# Designing a minibinder for a YbaK/prolyl-tRNA synthetase domain protein

The target is a YbaK/prolyl-tRNA synthetase domain protein from Bacillota.

Target sequence: MSVESVREVFKKDGLEDLVLHSDVISDTVENAASLLGCEPKQIAKTMSFVIGDETVLIVTSGDAKIDNPKYKAKFNSKAKMASFEEVERLTGHLPGGICPFGLKDNVKVYLDESLKRFDIVYTGGGDAHNTVKVNIDQLEKYSNYVKWVDVCKNWKE

Starting binder: QRIRPFRYGNVLVVDIEEEVLPDGRRRYRFIAIVRRPDGRITRQRVTATYDPDDDDFYDLDFENFDAYAYYLVGSFRRPFFAFLRQ

In silico complex, binder last:
Amino acid sequence: MSVESVREVFKKDGLEDLVLHSDVISDTVENAASLLGCEPKQIAKTMSFVIGDETVLIVTSGDAKIDNPKYKAKFNSKAKMASFEEVERLTGHLPGGICPFGLKDNVKVYLDESLKRFDIVYTGGGDAHNTVKVNIDQLEKYSNYVKWVDVCKNWKE
Amino acid sequence: QRIRPFRYGNVLVVDIEEEVLPDGRRRYRFIAIVRRPDGRITRQRVTATYDPDDDDFYDLDFENFDAYAYYLVGSFRRPFFAFLRQ
């Protein structure tokens, strides 16, 4: 179901081929990059947070890390992570495949500026066997994102 | 000093280091050893800050982002805090 919701996002524009399948699990930034033959920084990891009753996803490059002061300044909240039991319920995706596509209605997506360094990034695709290859324009179009944010460290340069 | 290993389901937490911060928060560094659904056993160094006012972790940081382990740490934080108080 989770992978199907991701595929449906791309299906109406004939872009299902952007969803890449592997028999090999890609569950870390480094394993995903090795499998895909790209740099770890091109892996667009999706981190899930809970703010009040809202689910917030922040998509960042693989080498970026949340900077808590920037996060708190932007969201006026500490970075409270979603738990393992919550994340599938809140997002519709499994750990290892959480991504900004095919999400449940009450999920807010933010894109981190760290991603703008690249023409192509690779996101999760709903489970640990699937990834999505997108350029930045496709990421913006298909993620239904709220806005770009600058809430990470460790990526400048 | 030496904190004994913590086990929660498919996770074993070892090499637990604790630093009490001036403001009463606590910094933890540990290795999470995770048996994954496909049978692999992986290890990941984790740093997290415990805030007693919220009874919760913040500043959760992984050396190599691992979505499976990241959310598992989120799940065991309450049992982990109970374990530390014993």

All structures and binding outcomes here are computed, and none has been measured experimentally.

## Step 1

Problem: Binder Asp56 forms a salt bridge with target Lys80. Binder Phe65 rests against target Val29, Lys45 and Met47, sharing a backbone hydrogen bond with Val29. What does Asp56Ser + Phe65Leu do?

Solution: The variant is a poorer predicted binder than the start. Ser56 touches Lys80 without pairing charges, and Leu65 no longer reaches Met47. Binder Tyr71 also loses its hydrogen bonds to target Ser48. Any of these losses could contribute.

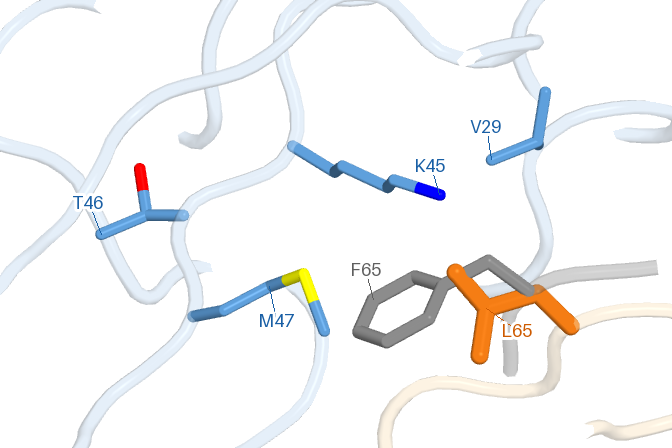
Phe65Leu, with the old side chain gray, the new one orange, and target Val29, Lys45 and Met47 blue. Only one of the repeated predictions is pictured each time, with dashes for its possible hydrogen bonds; the text counts only contacts that most of the models share.

## Step 2

Problem: Binder Phe65 touches target Val29, Lys45 and Met47, while binder Ser75 hydrogen-bonds to target Glu85 and the Phe84 backbone. How does Phe65Tyr + Ser75Thr fare?

Solution: It is about level by the score, so the start remains the running best. Tyr65 keeps the packing but loses the Val29 hydrogen bond, and Thr75 bonds only to Phe84. The ring's packing may matter more than the lost bonds.

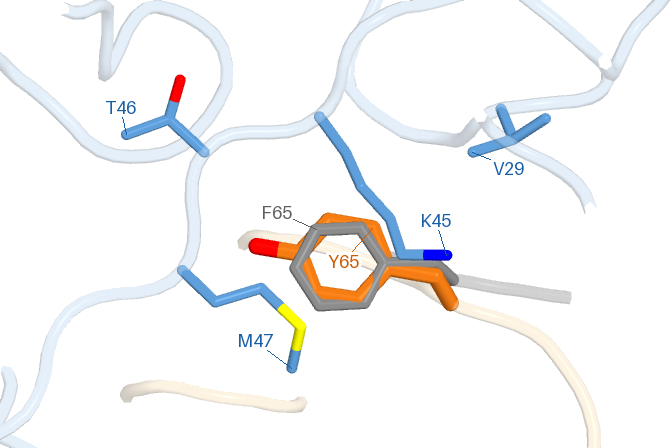
Phe65Tyr beside target Val29, Lys45 and Met47.

## Step 3

Problem: Binder Ala67, in the helix, only grazes target Asp27, Pro95 and Gly96. What follows from Ala67Ser?

Solution: The calculation has no clear preference, and alanine stays. Serine hydrogen-bonds to the backbones of Asp27 and Gly96, but binder Asp66 now lies near the like-charged Asp27, possibly offsetting the gain.

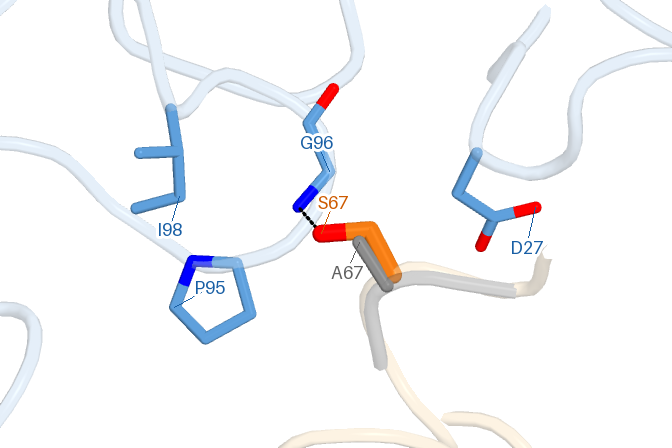
Ala67Ser with target Asp27, Pro95 and Gly96.

## Step 4

Problem: Binder Tyr68 leans from the helix onto target Phe84. Does Tyr68Arg make a difference?

Solution: The variant is a comparable predicted binder and is not kept. Arginine still touches Phe84, suggesting that its long side chain can stand in for the ring.

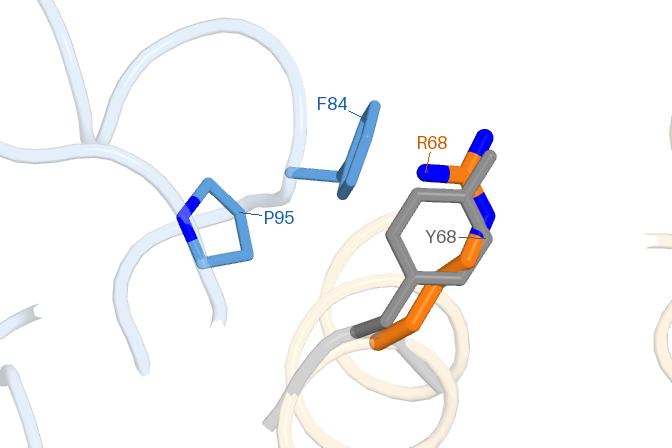
Tyr68Arg near target Phe84 and Pro95.

## Step 5

Problem: Binder Leu60, in a loop, lies against target Met81. What is the effect of Leu60Phe?

Solution: The calculation favors it, making it the running best. Phe60 keeps the Met81 contact, while binder Asp59 trades its hydrogen bond with target Asn68 for bonds to the target Ala79 backbone. The backbone of binder Phe62 also bonds to target Lys65. A broad ring suits methionine and may reseat the loop.

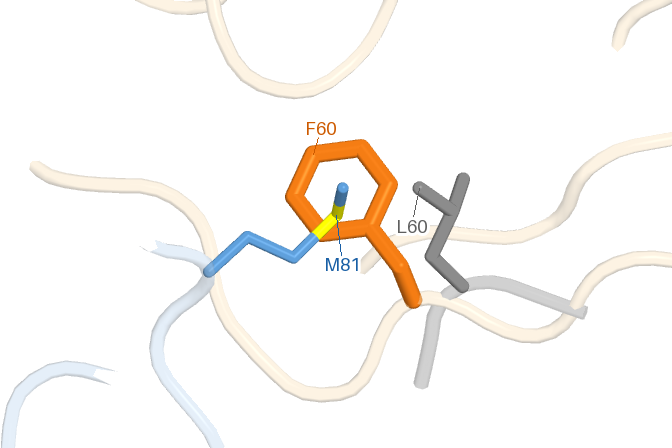
Leu60Phe against target Met81.

## Step 6

Problem: In the binder's loops, Asp38 touches target Ile25 and Phe60 touches target Met81. How does Asp38Lys + Phe60Ala compare?

Solution: It is a far poorer predicted binder. Lys38 finds no stable partner, Ala60 still touches Met81, and binder Asp59 loses a hydrogen bond to target Ala79. Alanine probably covers too little of the methionine, though the Lys38 mutation may share the blame.

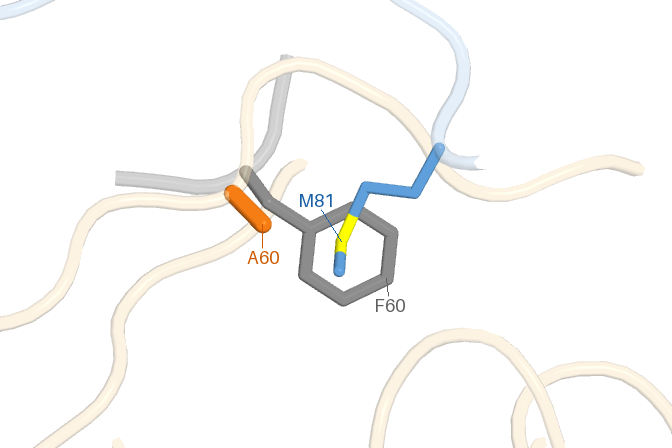
Phe60Ala beside target Met81.

## Step 7

Problem: Binder Tyr71, in the helix, nestles among target Phe84, Val87 and Ile98 and hydrogen-bonds to the target Thr46 backbone. What happens with Tyr71Arg?

Solution: The result is inferior by the score. Arginine touches target Phe84 and Pro95 but gives up Val87, Ile98 and the hydrogen bond. This nonpolar patch likely suits a ring better than a charge.

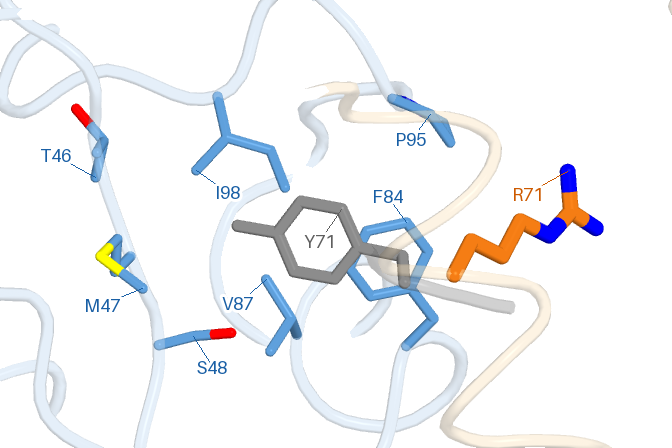
Tyr71Arg among target Thr46, Phe84, Val87, Pro95 and Ile98.

## Step 8

Problem: Binder Phe65 touches target Val29 and Lys45. Binder Ala67 meets target Pro95 and shares a backbone hydrogen bond with target Asp27. What does Phe65Ser + Ala67Leu bring?

Solution: This pair is disfavored by the calculation. Ser65 hydrogen-bonds to Lys45 and the target Gly62 backbone, while Leu67 takes over the packing against Val29 and Lys45. The backbone bonds to Val29 and Asp27 vanish, suggesting that the segment shifts out of place.

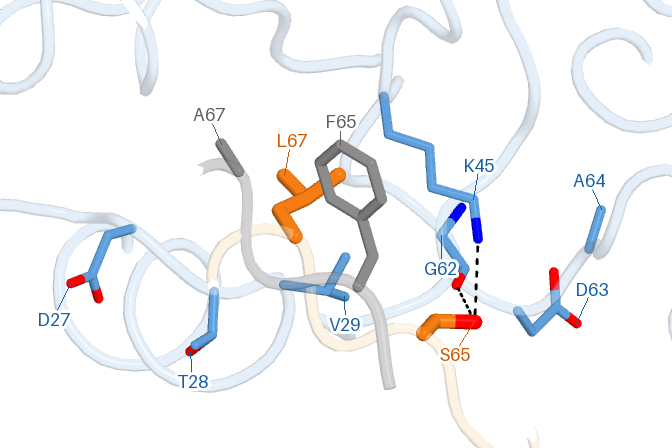
Phe65Ser + Ala67Leu with target Asp27, Val29, Lys45 and Gly62.

## Step 9

Problem: Binder Arg36, on a strand, forms a salt bridge with target Asp27. Binder Asp59 touches target Asn68 and bonds to the Ala79 backbone. How does Arg36Lys + Asp59Asn perform?

Solution: It is superior by the score, and both mutations are carried forward. Each preserves its position's contacts, while binder Tyr68 gains target Pro95 and binder Arg77 gains target Lys80. Those additions may help, but neither mutation can be credited alone.

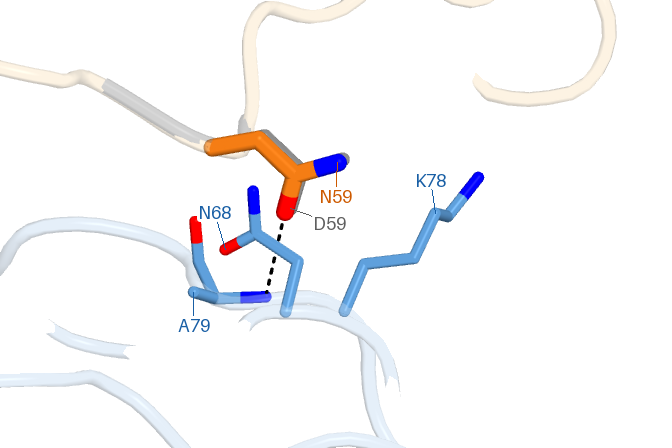
Asp59Asn near target Asn68, Lys78 and Ala79.

## Step 10

Problem: Binder Phe57, in a loop, has no lasting target contact, and binder Ala67 meets target Asp27 and Pro95. What comes of Phe57Leu + Ala67Ser?

Solution: A better predicted binder emerges and becomes the running best. Leu57 brushes target Lys80, and the Ser67 hydroxyl bonds to the target Gly96 backbone. Since Ala67Ser alone is neutral in step 3, the gain may come from Leu57, the combination, or serine's changed surroundings.

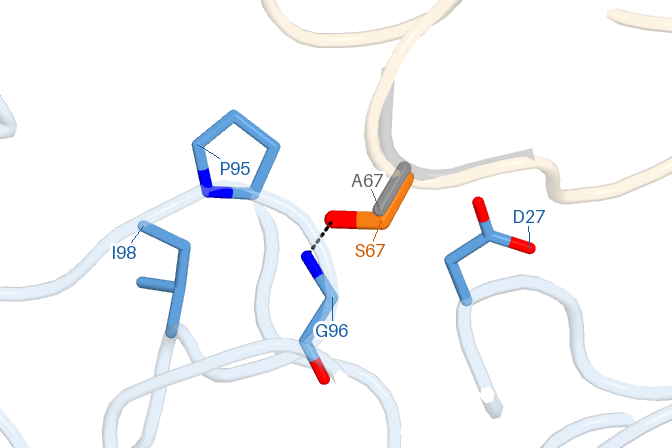
Ala67Ser beside target Asp27, Pro95 and Gly96.

## Step 11

Problem: Binder Glu63, in a loop, makes only glancing contact with target Lys65. Does Glu63Gln matter?

Solution: The two are roughly tied by the score, so glutamate stays. Glutamine touches Lys65 just as lightly, suggesting that the charge contributes little.

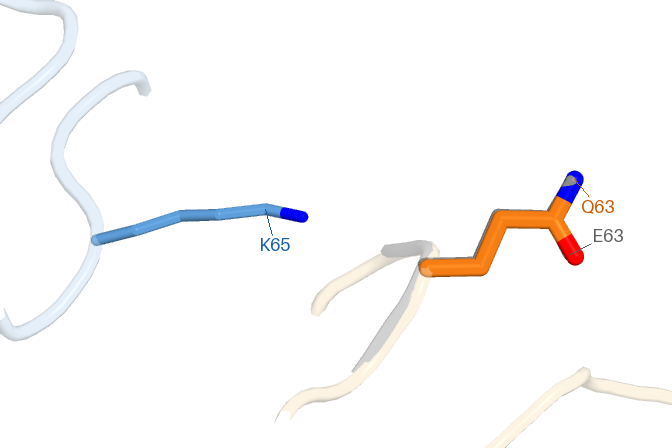
Glu63Gln near target Lys65.

## Step 12

Problem: In the binder's helix, Tyr70 lies against target Met47 and Met81 and bonds to the Ser48 backbone. Binder Ser75 bonds to target Phe84 and Glu85. What does Tyr70Asp + Ser75Asp do?

Solution: The calculation disfavors it. Asp70 scarcely reaches Met81, and Asp75 touches target Ser83 close to the negative Glu85. Lost nonpolar packing and charge repulsion are both plausible causes.

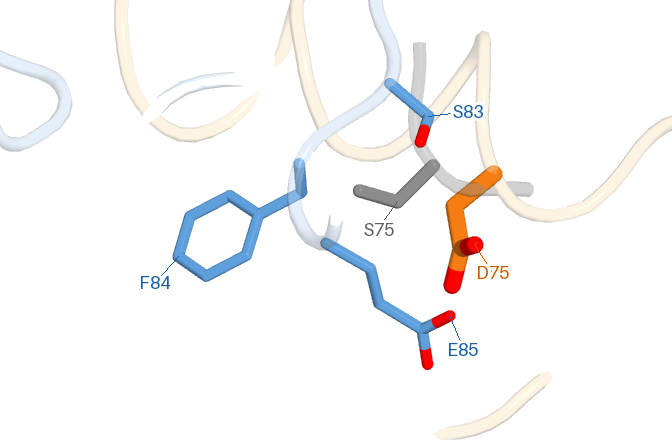
Ser75Asp with target Ser83, Phe84 and Glu85.

## Step 13

Problem: Binder Lys36 pairs with target Asp27, and binder Leu57 skims target Lys80. How does Lys36Glu + Leu57Ile fare?

Solution: This variant is a poorer predicted binder. Glu36 puts a negative charge beside Asp27, and Ile57 makes no consistent contact. Exchanging a salt bridge for repulsion is the likelier cause, though it is not tested alone.

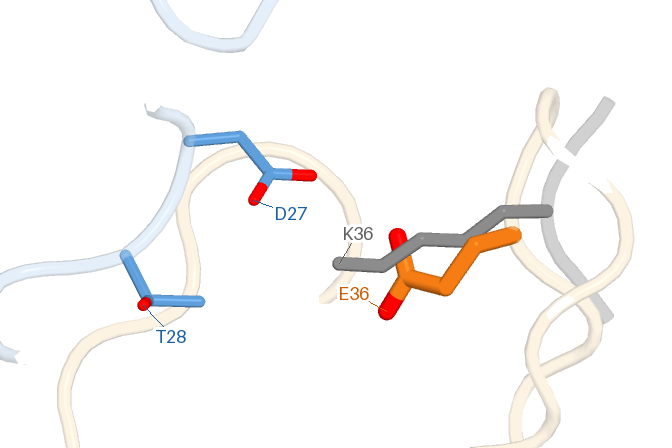
Lys36Glu beside target Asp27 and Thr28.

## Step 14

Problem: Binder Ser75 hydrogen-bonds to target Glu85 and the Phe84 backbone. What does Ser75Thr do by itself?

Solution: The calculation rates it about the same, and serine stays. Threonine keeps only the Phe84 bond, while binder Asp56 regains a salt bridge with target Lys80. The Glu85 bond seems either dispensable or compensated.

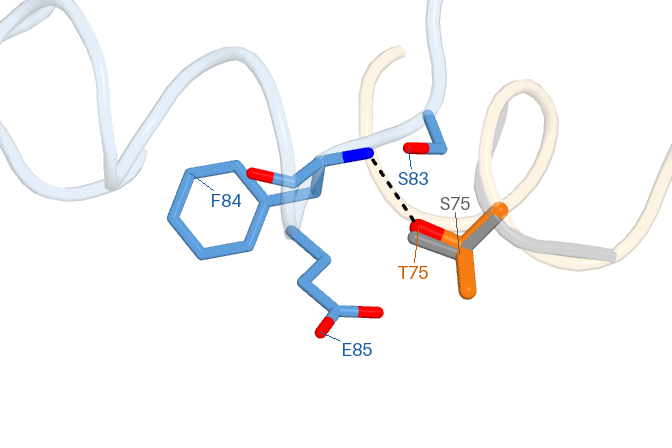
Ser75Thr near target Ser83, Phe84 and Glu85.

## Step 15

Problem: Binder Phe76 sits in the helix without a persistent target contact. What is the effect of Phe76Met?

Solution: The mutation is favored by the calculation and is kept. Met76 has no persistent contact either. Binder Tyr68 gains target Asp27 and binder Val73 loses target Met81, but these shifts do not clearly explain the result.

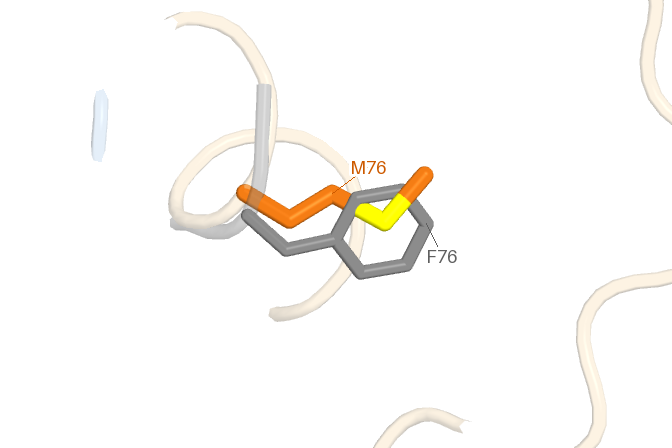
Phe76Met, with no target residue near enough to be drawn.

## The final design and what the target wants

The overall best carries Arg36Lys + Phe57Leu + Asp59Asn + Leu60Phe + Ala67Ser + Phe76Met. It is a far better predicted binder than the start, with a confidently modelled interface.

Final binder: QRIRPFRYGNVLVVDIEEEVLPDGRRRYRFIAIVRKPDGRITRQRVTATYDPDDDDLYNFDFENFDSYAYYLVGSMRRPFFAFLRQ

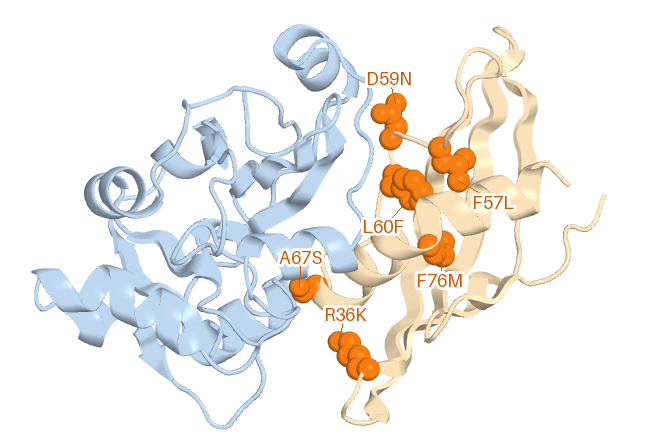
The final complex, with the target pale blue, the binder pale orange, and side chains that differ from the start as orange spheres.

The predictions favor aromatic side chains on the target's nonpolar surfaces: binder Phe60 on target Met81, and binder Tyr71 among target Phe84, Val87 and Ile98. Paired mutations also point to a ring at binder position 65, against target Val29 and Lys45, and at position 70, against target Met47 and Met81.

Around this core, they favor a positive residue at binder position 36 facing target Asp27. Binder Asn59, Ser67 and Ser75 offer neutral polar groups to the target's backbone, and threonine serves about equally at 75. Binder Leu57 and Met76 belong to the preferred design despite little direct contact.

The calculation argues against arginine at binder position 71. Less certainly, because these mutations come in pairs, it argues against shrinking positions 60, 65 or 70, placing leucine at 67, or setting acids at 36 and 75 beside target Asp27 and Glu85.